# Shaping a nanobody against a DUF4878 domain protein

A phenylalanine on a helix is the landmark of this binding site, with other hydrophobic side chains nearby and acidic loops beyond them. The target is a DUF4878 domain-containing protein from Flavobacteriaceae, and the sequence used here may be a single domain of it. The binder is a nanobody (VHH).

Target sequence: MKKILIPLLSLLFVACSGQTTSSPAEVAETVVVSFYTQDNGTLQKHTTKVSYESFMTVQALLTAEEKKASEFKVLDERIDADVAWIKFTSSYSDAPETFKLVKQNGQWKVTEKDEGEKGPF

Starting nanobody: QLQLQESGPGLVKPSETLSLTCTVSGGSGITGSEKWSWIRQPPGKGLEWIGHIRGSGITYYNPSLKNRVTISVDTSKNQFSLKLSSVTAADTAVYYCARIRFGGFKTFSRGQGTLVTVSS

Modelled complex:
Amino acid sequence: MKKILIPLLSLLFVACSGQTTSSPAEVAETVVVSFYTQDNGTLQKHTTKVSYESFMTVQALLTAEEKKASEFKVLDERIDADVAWIKFTSSYSDAPETFKLVKQNGQWKVTEKDEGEKGPF
Amino acid sequence: QLQLQESGPGLVKPSETLSLTCTVSGGSGITGSEKWSWIRQPPGKGLEWIGHIRGSGITYYNPSLKNRVTISVDTSKNQFSLKLSSVTAADTAVYYCARIRFGGFKTFSRGQGTLVTVSS
């Protein structure tokens, strides 16, 4: 009888909730949601300083309309040491988007891409 | 480095179509993943987003303007354009073209803007 012994779900969720370190995909979702709901405290926490400043330059222009649930979905993920790339869709964009993330002090943060940088996808 | 330059008539008669072109130079040119955008600022008001086009041709327009807006792109000329039909005095504004990225370096790059006056 494997019902209780295989609730892998509770172990996975406890591991995620029992630590302050979110995965690159979780951070990407948090950044998308916090940007479009103008939760800028959360946005700042999950972005590098330069990236946060960049997001702030466009937030009023991109979030003027009421937004619904994010419908965030990861299409692809690549993690290499302290750099990660997340390709995703959401209800806020008409096409897939890609974030670059770096790990700083044990925390993943969305960071700026270099000019012309497209990532592994 | 990346430069955007608006061009087009500065005076348009009511009920006619406002037509502007943005020429993009420097950088990587018009790419499919960027939002090539039109924004305007009416006198004494804040910036208003009009819409964008990606290099692929996919468009998204401000719902309040959607019935009157057409944005198109010609990647071979590194140009994208705005047509706003049936203009009134309320459409008088400084019009900017811009490249908007979501995440990354220089998320907002715009031209100097061009004043378009709608006058009878």
């Amino acid at each position: 009888m494997k019902k209780i012994l295989i609730p892998l779900l509770s172990l996975l969720f406890v591991a995620c909730s029992g630590q302050t370190t979110s995965s690159p995909a979780e951070v990407a979702e948090t950044v998308v949601v916090s940007f479009y709901t103008q939760d800028n405290g959360t946005l700042q926490k999950h972005t590098t300083k330069v990236s946060y400043e960049s997001f702030m330059t466009v937030q009023a222009l991109l979030t003027a309309e009421e937004k619904k649930a994010s419908e965030f979905k990861v299409l692809d993920e690549r993690i290499d040491a302290d750099v990660a790339w997340i390709k995703f869709t959401s209800s806020y964009s008409d096409a897939p988007e890609t974030f670059k993330l770096v790990k700083q002090n044990g925390q993943w943060k969305v960071t700026e891409k270099d000019e012309g940088e497209k990532g592994p996808f | 480095q990346l430069q955007l330059q608006e061009s087009g008539p500065g005076l348009v008669k009511p009920s006619e179509t406002l037509s502007l072109t943005c020429t993009v130079s420097g950088g990587s040119g018009i790419t499919g993943s960027e939002k090539w955008s039109w924004i305007r600022q009416p006198p004494g008001k804040g910036l208003e987003w009009i819409g964008h086009i990606r290099g692929s041709g996919i468009t998204y327009y401000n719902p309040s303007l959607k019935n009157r807006v057409t944005i198109s792109v010609d990647t071979s000329k590194n140009q994208f354009s705005l047509k706003l039909s049936s203009v009134t005095a309320a459409d008088t504004a400084v019009y900017y073209c811009a490249r908007i990225r979501f995440g990354g370096f220089k998320t907002f790059s715009r031209g100097q803007g061009t004043l378009v006056t709608v006058s009878s």

Nothing here is measured: the structures are predictions, and each effect on binding is a computed judgment of the modelled interface. Residues are numbered sequentially along each chain, without an antibody numbering scheme. Each round makes one substitution in the baseline, the best design so far, and is compared with it.

## CDR1 and the base of CDR3

The first round changes the nanobody's lysine 35 to glutamate. This CDR1 lysine lies just within reach of the target's Tyr36, Leu62 and Glu97. The substitution is predicted to impair binding, so lysine stays. The variant has no reliable modelled pose, which leaves no new contacts to read. A plausible cause is the charge reversal, which would put a carboxylate near that of the target's Glu97.

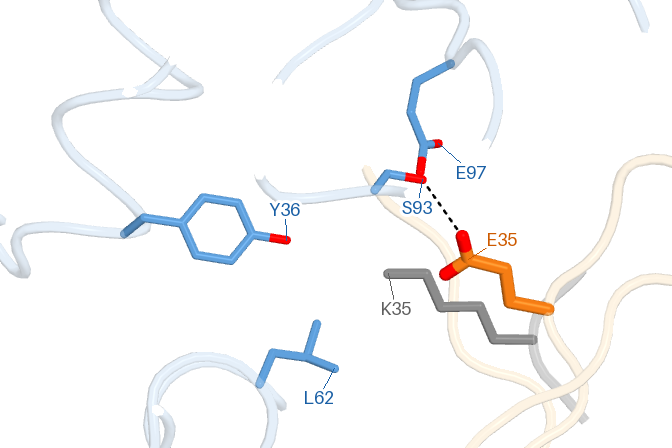
Lysine 35 to glutamate, with the old side chain in gray, the new one in orange, and the target's Tyr36, Leu62, Ser93 and Glu97 in blue. Here and below, any dashes link polar atoms that lie close in one sampled model; a bond that most other predictions lack is treated as absent in the text.

At the base of CDR3, the next substitution is arginine 99 to histidine. The arginine makes no consistent contact with the target. The calculation disfavors the change and cannot place the variant with confidence, so arginine is kept. Interface contacts do not explain this result, though the arginine may help hold the loop in shape.

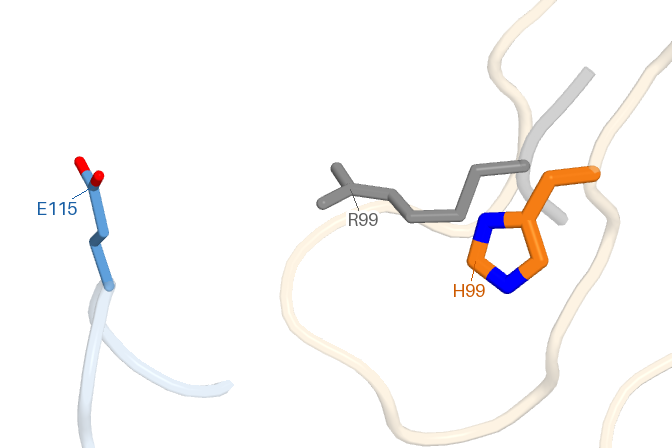
Arginine 99 to histidine, shown with the target's Glu115.

## The hydrophobic face of CDR3

Farther along the loop, a round changes phenylalanine 102 to histidine. The phenyl ring rests among the target's Phe35, Tyr36, Phe55 and Phe99, and also against its Glu97. The variant is a poorer predicted binder and is set aside. No dependable pose emerges. Histidine keeps a flat ring but is smaller and more polar, and burying its nitrogens among aromatic side chains probably costs more than the packing repays.

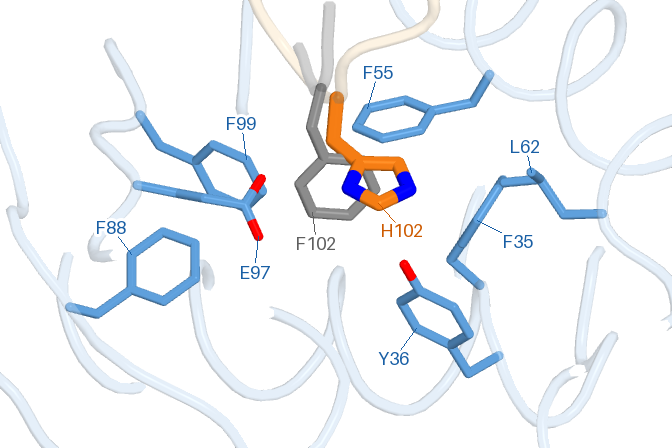
Phenylalanine 102 to histidine, with target residues including Phe35, Tyr36, Phe55 and Phe99.

Next comes isoleucine 100 to aspartate. This CDR3 isoleucine lies against Val58 and Leu62 on a helical stretch of the target. Binding is predicted to suffer, and isoleucine remains. The variant's placement is uncertain, but the chemistry suggests a reason: a carboxylate must shed water to approach valine and leucine, whose side chains offer no hydrogen bonds in return.

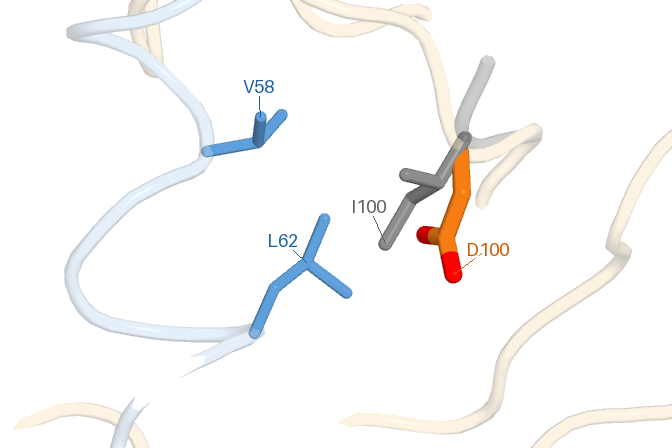
Isoleucine 100 to aspartate, overlaid on the baseline's pose beside the target's Val58 and Leu62.

The following round changes phenylalanine 108 to aspartate, near the far end of CDR3, where the ring covers the target's Val58 and Leu61. The substitution is disfavored by the calculation and is dropped. Again the complex cannot be modelled reliably. The likely problem is that a broad nonpolar contact gives way to a short, charged side chain facing the same hydrophobic surface.

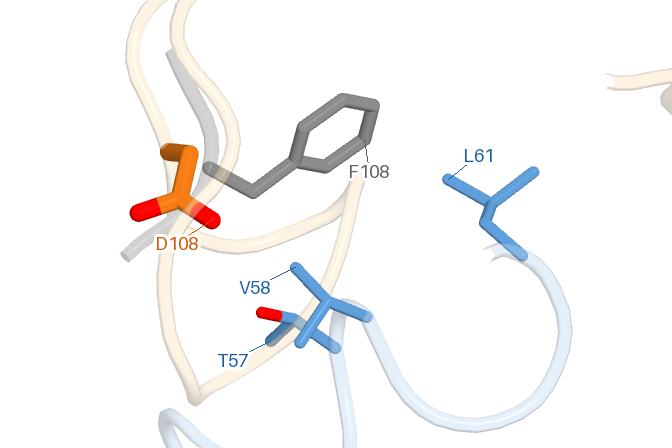
Phenylalanine 108 to aspartate, overlaid on the baseline's pose with the target's Thr57, Val58 and Leu61.

## CDR2 and the middle of CDR3

In CDR2, a round changes tyrosine 61 to methionine. The tyrosine has no lasting contact with the target. Predicted binding is essentially unchanged, and the baseline keeps tyrosine. Methionine finds no steady partner either, which suggests that this side chain lies outside the working interface.

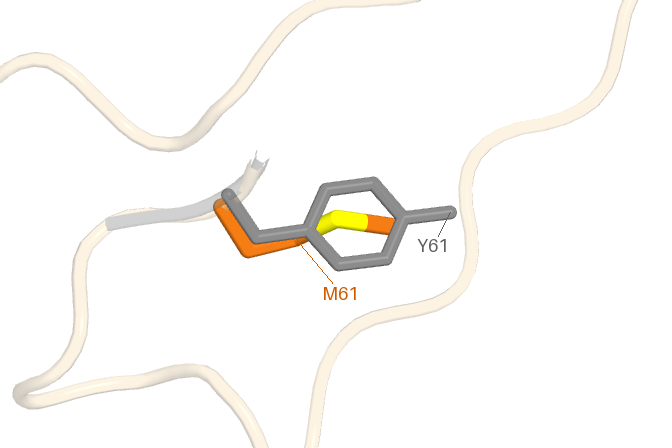
Tyrosine 61 to methionine, with no target residue near enough to be drawn.

Back in CDR3, the substitution is glycine 103 to valine. The glycine only grazes the target's Phe55, Phe99 and Lys113. The calculation rates the variant about level with the baseline, so it is not carried forward. Valine does settle against the target's Phe55 and Phe99, while the nanobody's framework Ile39 loses contact with the target's Leu61. The gain and the loss may offset each other.

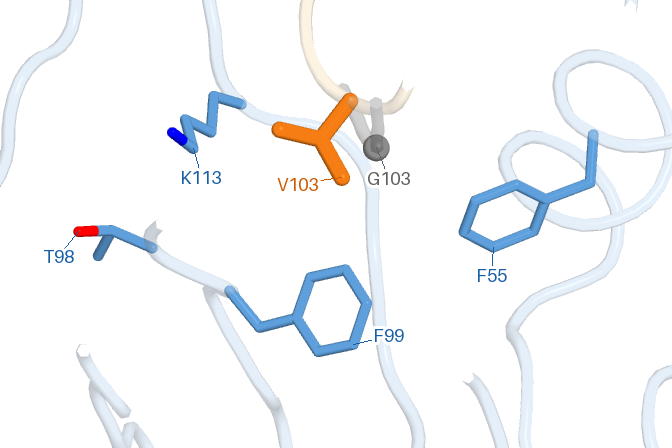
Glycine 103 to valine, with the target's Phe55, Thr98, Phe99 and Lys113.

Another CDR2 round changes isoleucine 58 to lysine. The isoleucine leans on Asp94 in a target loop. The predicted effect is neutral, and the starting design remains the baseline. Lysine makes no stable target contact, and the nanobody's Arg54 no longer rests on the target's Ala95. A positive charge near an aspartate does not guarantee a salt bridge, perhaps because an exposed, flexible lysine is just as well accommodated in water.

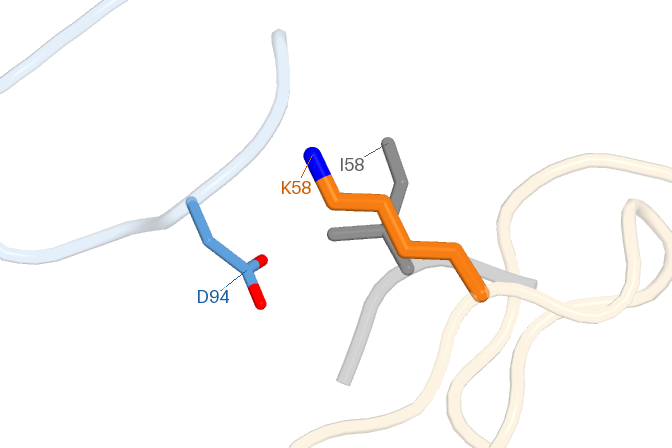
Isoleucine 58 to lysine, beside the target's Asp94.

The next round changes glycine 103 to tyrosine, at the CDR3 position that lightly brushes the target's Phe55, Phe99 and Lys113. This variant is a far better predicted binder and becomes the baseline.

The tyrosine fits against the target's Phe55, Thr98, Phe99, Val110 and Lys113, and hydrogen bonds to the target backbone at Lys100 and Thr111. Its ring probably fills space between helix and strands while carrying a hydroxyl to backbone groups, a combination valine cannot offer. Elsewhere, the nanobody's Lys35, Trp49 and Tyr60 gain contacts with the target's Leu62, Ala64 and Glu65, respectively. In exchange, the nanobody's Arg54 lets go of the target's Ser93 and Ala95, and its Ile58 leaves the target's Asp94.

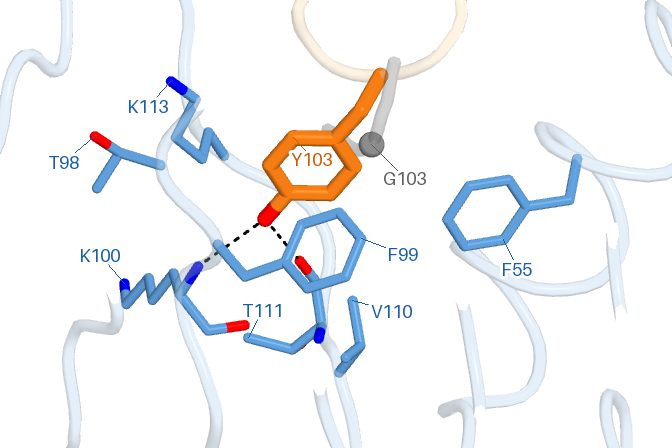
Glycine 103 to tyrosine, with the target's Phe55, Thr98, Phe99, Lys100, Val110, Thr111 and Lys113.

## CDR3 between helix and strands

With Tyr103 in the nanobody, a round changes threonine 107 to leucine. This CDR3 threonine hydrogen bonds to the target's Ser54. The substitution is strongly disfavored by the calculation, and threonine stays. Leucine lies against the target's Ser54, Phe55 and Val58, but the nanobody's Tyr103 loses its packing with the target's Phe55 and Val110 and its bond to the Lys100 backbone. The bulkier side chain appears to make its own contacts at the tyrosine's expense.

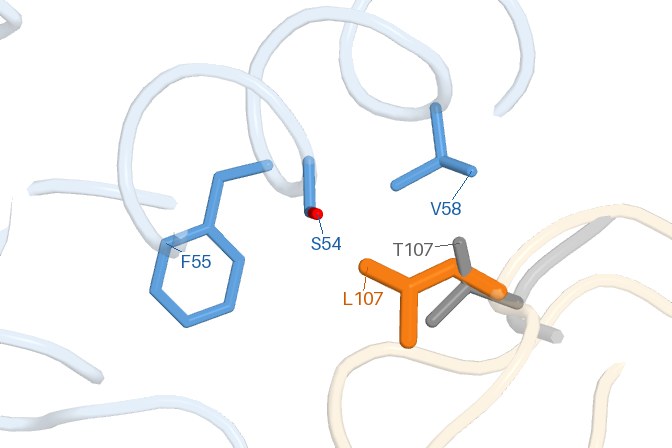
Threonine 107 to leucine, with the target's Ser54, Phe55 and Val58.

Next is tyrosine 103 to asparagine. In the baseline, the tyrosine spans from the target's Phe55 to its Val110 and Lys113, bonding to the backbone of Lys100 and Thr111. The change is predicted to impair binding and is not kept. Asparagine only skims the target's Phe55, Thr98, Phe99, Thr111 and Lys113. The nanobody's Phe108 gains contact with the target's Val58, while its Tyr60 parts from the target's Glu65. Asparagine can form hydrogen bonds, but it seems too short to make these ones or to fill the space.

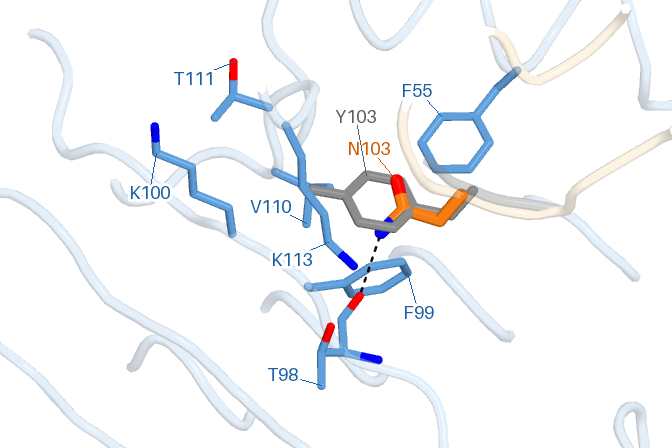
Tyrosine 103 to asparagine, with target residues including Phe55, Phe99, Lys100 and Thr111.

Changing tyrosine 103 to serine replaces the same ring, with its packing and its bonds to the target backbone, by a small side chain that also bears a hydroxyl. The result is a much poorer predicted binder, so tyrosine remains. Serine makes only glancing contacts there, and the nanobody shifts on the target. Its Arg54 picks up the target's Ser93, Ala95 and Glu97, while its Lys35, Trp49 and Ile100 lose the target's Leu62, Ala64 and Leu61, respectively. The hydroxyl apparently needs the long, rigid ring to put it in position.

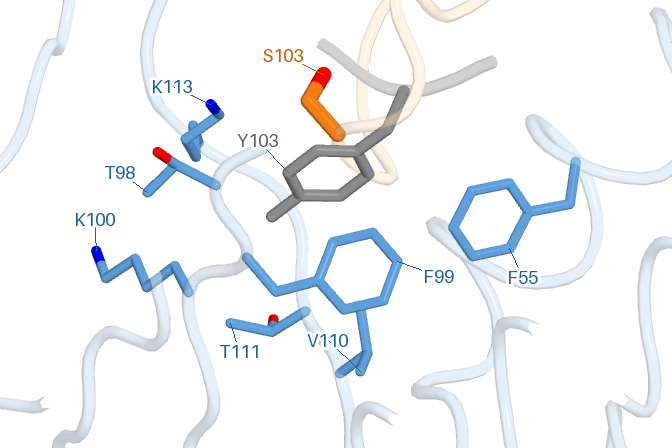
Tyrosine 103 to serine, with target residues including Phe55, Lys100, Val110 and Thr111.

## CDR3 near the aromatic cluster

A round now changes arginine 101 to leucine. This CDR3 arginine sits at the fringe of the target's Val58 and Leu62. The calculation shows no real preference, and arginine is retained. Leucine is just as marginal to those residues, suggesting that hydrophobic character adds little unless the side chain is placed to use it.

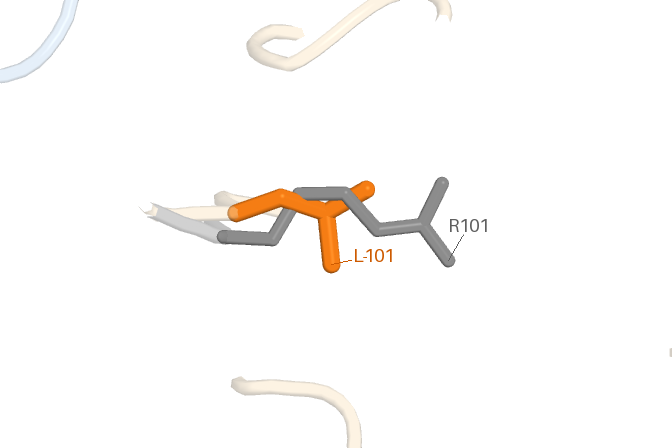
Arginine 101 to leucine, with no target residue close enough to appear.

Next door, the substitution is phenylalanine 102 to methionine. In the current baseline, the ring contacts the target's Val32, Phe35, Tyr36, Phe55, Glu97 and Phe99. Methionine is predicted to improve binding, and it joins Tyr103 in the baseline.

The new side chain keeps the target's Phe35, Tyr36, Phe55 and Phe99 as partners. Hydrogen bonds appear between the backbones of the nanobody's Gly32 and the target's Asp94, from the nanobody's Lys35 to the target's Tyr36, and from the nanobody's Arg54 to the target's Ser91 backbone. The nanobody's Tyr103 loses contact with the target's Thr98, and its Thr107 gives up the bond to the target's Ser54. Being nonpolar yet flexible, methionine may adapt to the aromatic cluster and let neighboring loops settle closer.

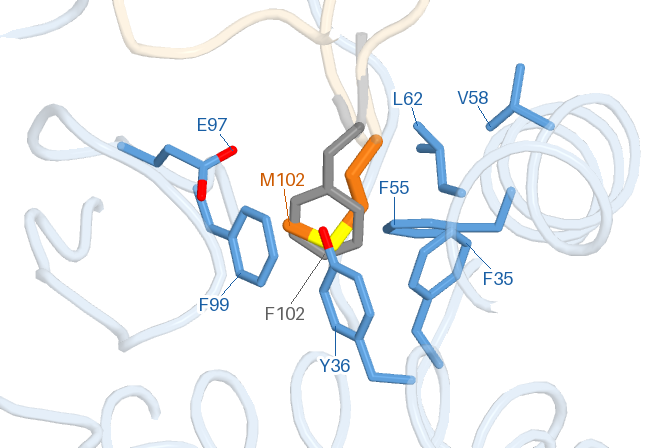
Phenylalanine 102 to methionine, with target residues including Phe35, Tyr36, Phe55 and Phe99.

The following round changes methionine 102 to leucine, replacing the chain that lies among the target's Phe35, Tyr36, Phe55 and Phe99. Predicted binding falls sharply, and methionine is kept. With no trustworthy pose, the reason can only be inferred. Leucine is similar in size and also nonpolar, so shape is the likely issue: its branched end may fit badly where a flat phenyl ring or a slender chain is accepted.

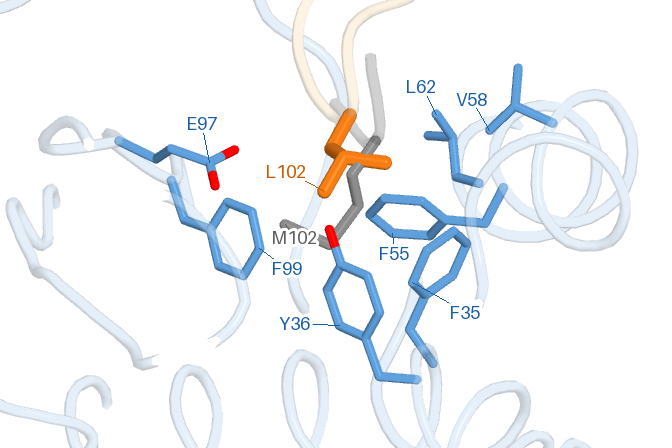
Methionine 102 to leucine, with target residues including Phe35, Tyr36, Phe55 and Phe99.

## CDR2 and the loop around the target's Asp94

In the nanobody's CDR2, a round changes glycine 55 to tyrosine. The glycine makes only faint contact with the target's Asp94. The substitution is favored by the calculation and enters the baseline. Tyr55 hydrogen bonds to that aspartate through its own backbone. The nanobody's Gly32 gains a backbone-to-backbone bond with the target's Ala95, while its Arg54 loses a bond to the target's Tyr92 backbone. The contacts show no direct role for the ring, so the benefit may come from replacing a flexible glycine and steadying the loop.

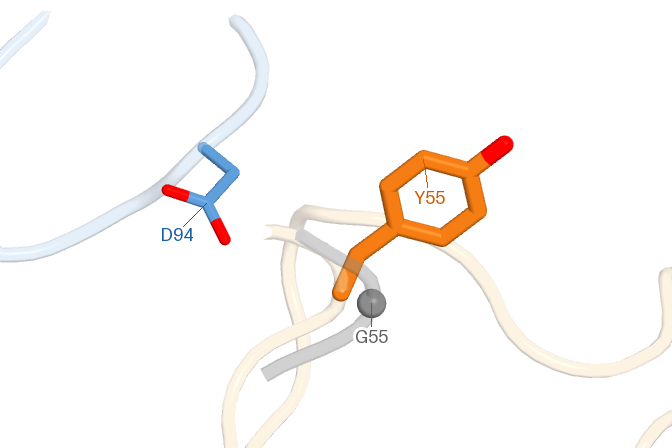
Glycine 55 to tyrosine, beside the target's Asp94.

## The interface as a whole

The best design of the series combines glycine 55 to tyrosine, phenylalanine 102 to methionine and glycine 103 to tyrosine. It is a far better predicted binder than the starting nanobody, and its interface is modelled with confidence.

Final nanobody: QLQLQESGPGLVKPSETLSLTCTVSGGSGITGSEKWSWIRQPPGKGLEWIGHIRYSGITYYNPSLKNRVTISVDTSKNQFSLKLSSVTAADTAVYYCARIRMYGFKTFSRGQGTLVTVSS

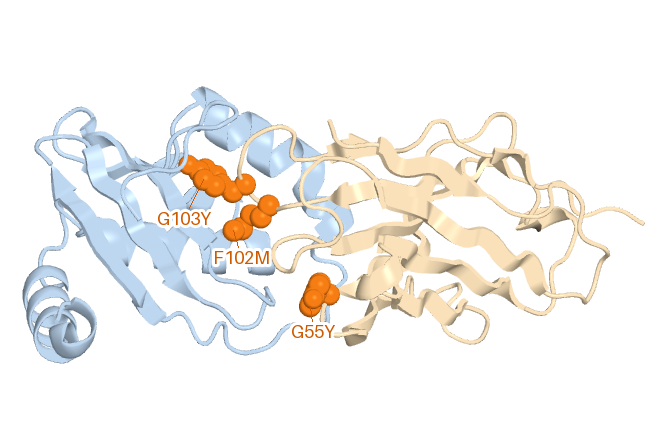
The whole final complex, with the target in pale blue, the nanobody in pale orange and the side chains that differ from the start as orange spheres.

Against this target, the predictions favor an interface carried by CDR3. Binder position 103 does best with tyrosine, which both packs near the target's Phe55 and reaches the target backbone at Lys100 and Thr111. Position 102 calls for a nonpolar side chain shaped to the aromatic cluster, with methionine ahead of phenylalanine. The binder's Ile100 and Phe108 supply hydrophobic cover for the target's Val58, Leu61 and Leu62. Around this core, the favored design keeps Lys35 and Arg99, and holds the target's Asp94 loop through hydrogen bonds from binder Gly32, Tyr55 and Ser56 and a salt bridge from binder Arg54.

The predictions disfavor acidic side chains at binder positions 35, 100 and 108, histidine at 99 or 102, leucine at 102 or 107, and small residues in place of Tyr103. They are indifferent to the substitutions tried at binder positions 58, 61 and 101, where the new side chains hardly meet the target. What they reward is a closely fitted hydrophobic core, with polar groups placed where they can reach a partner.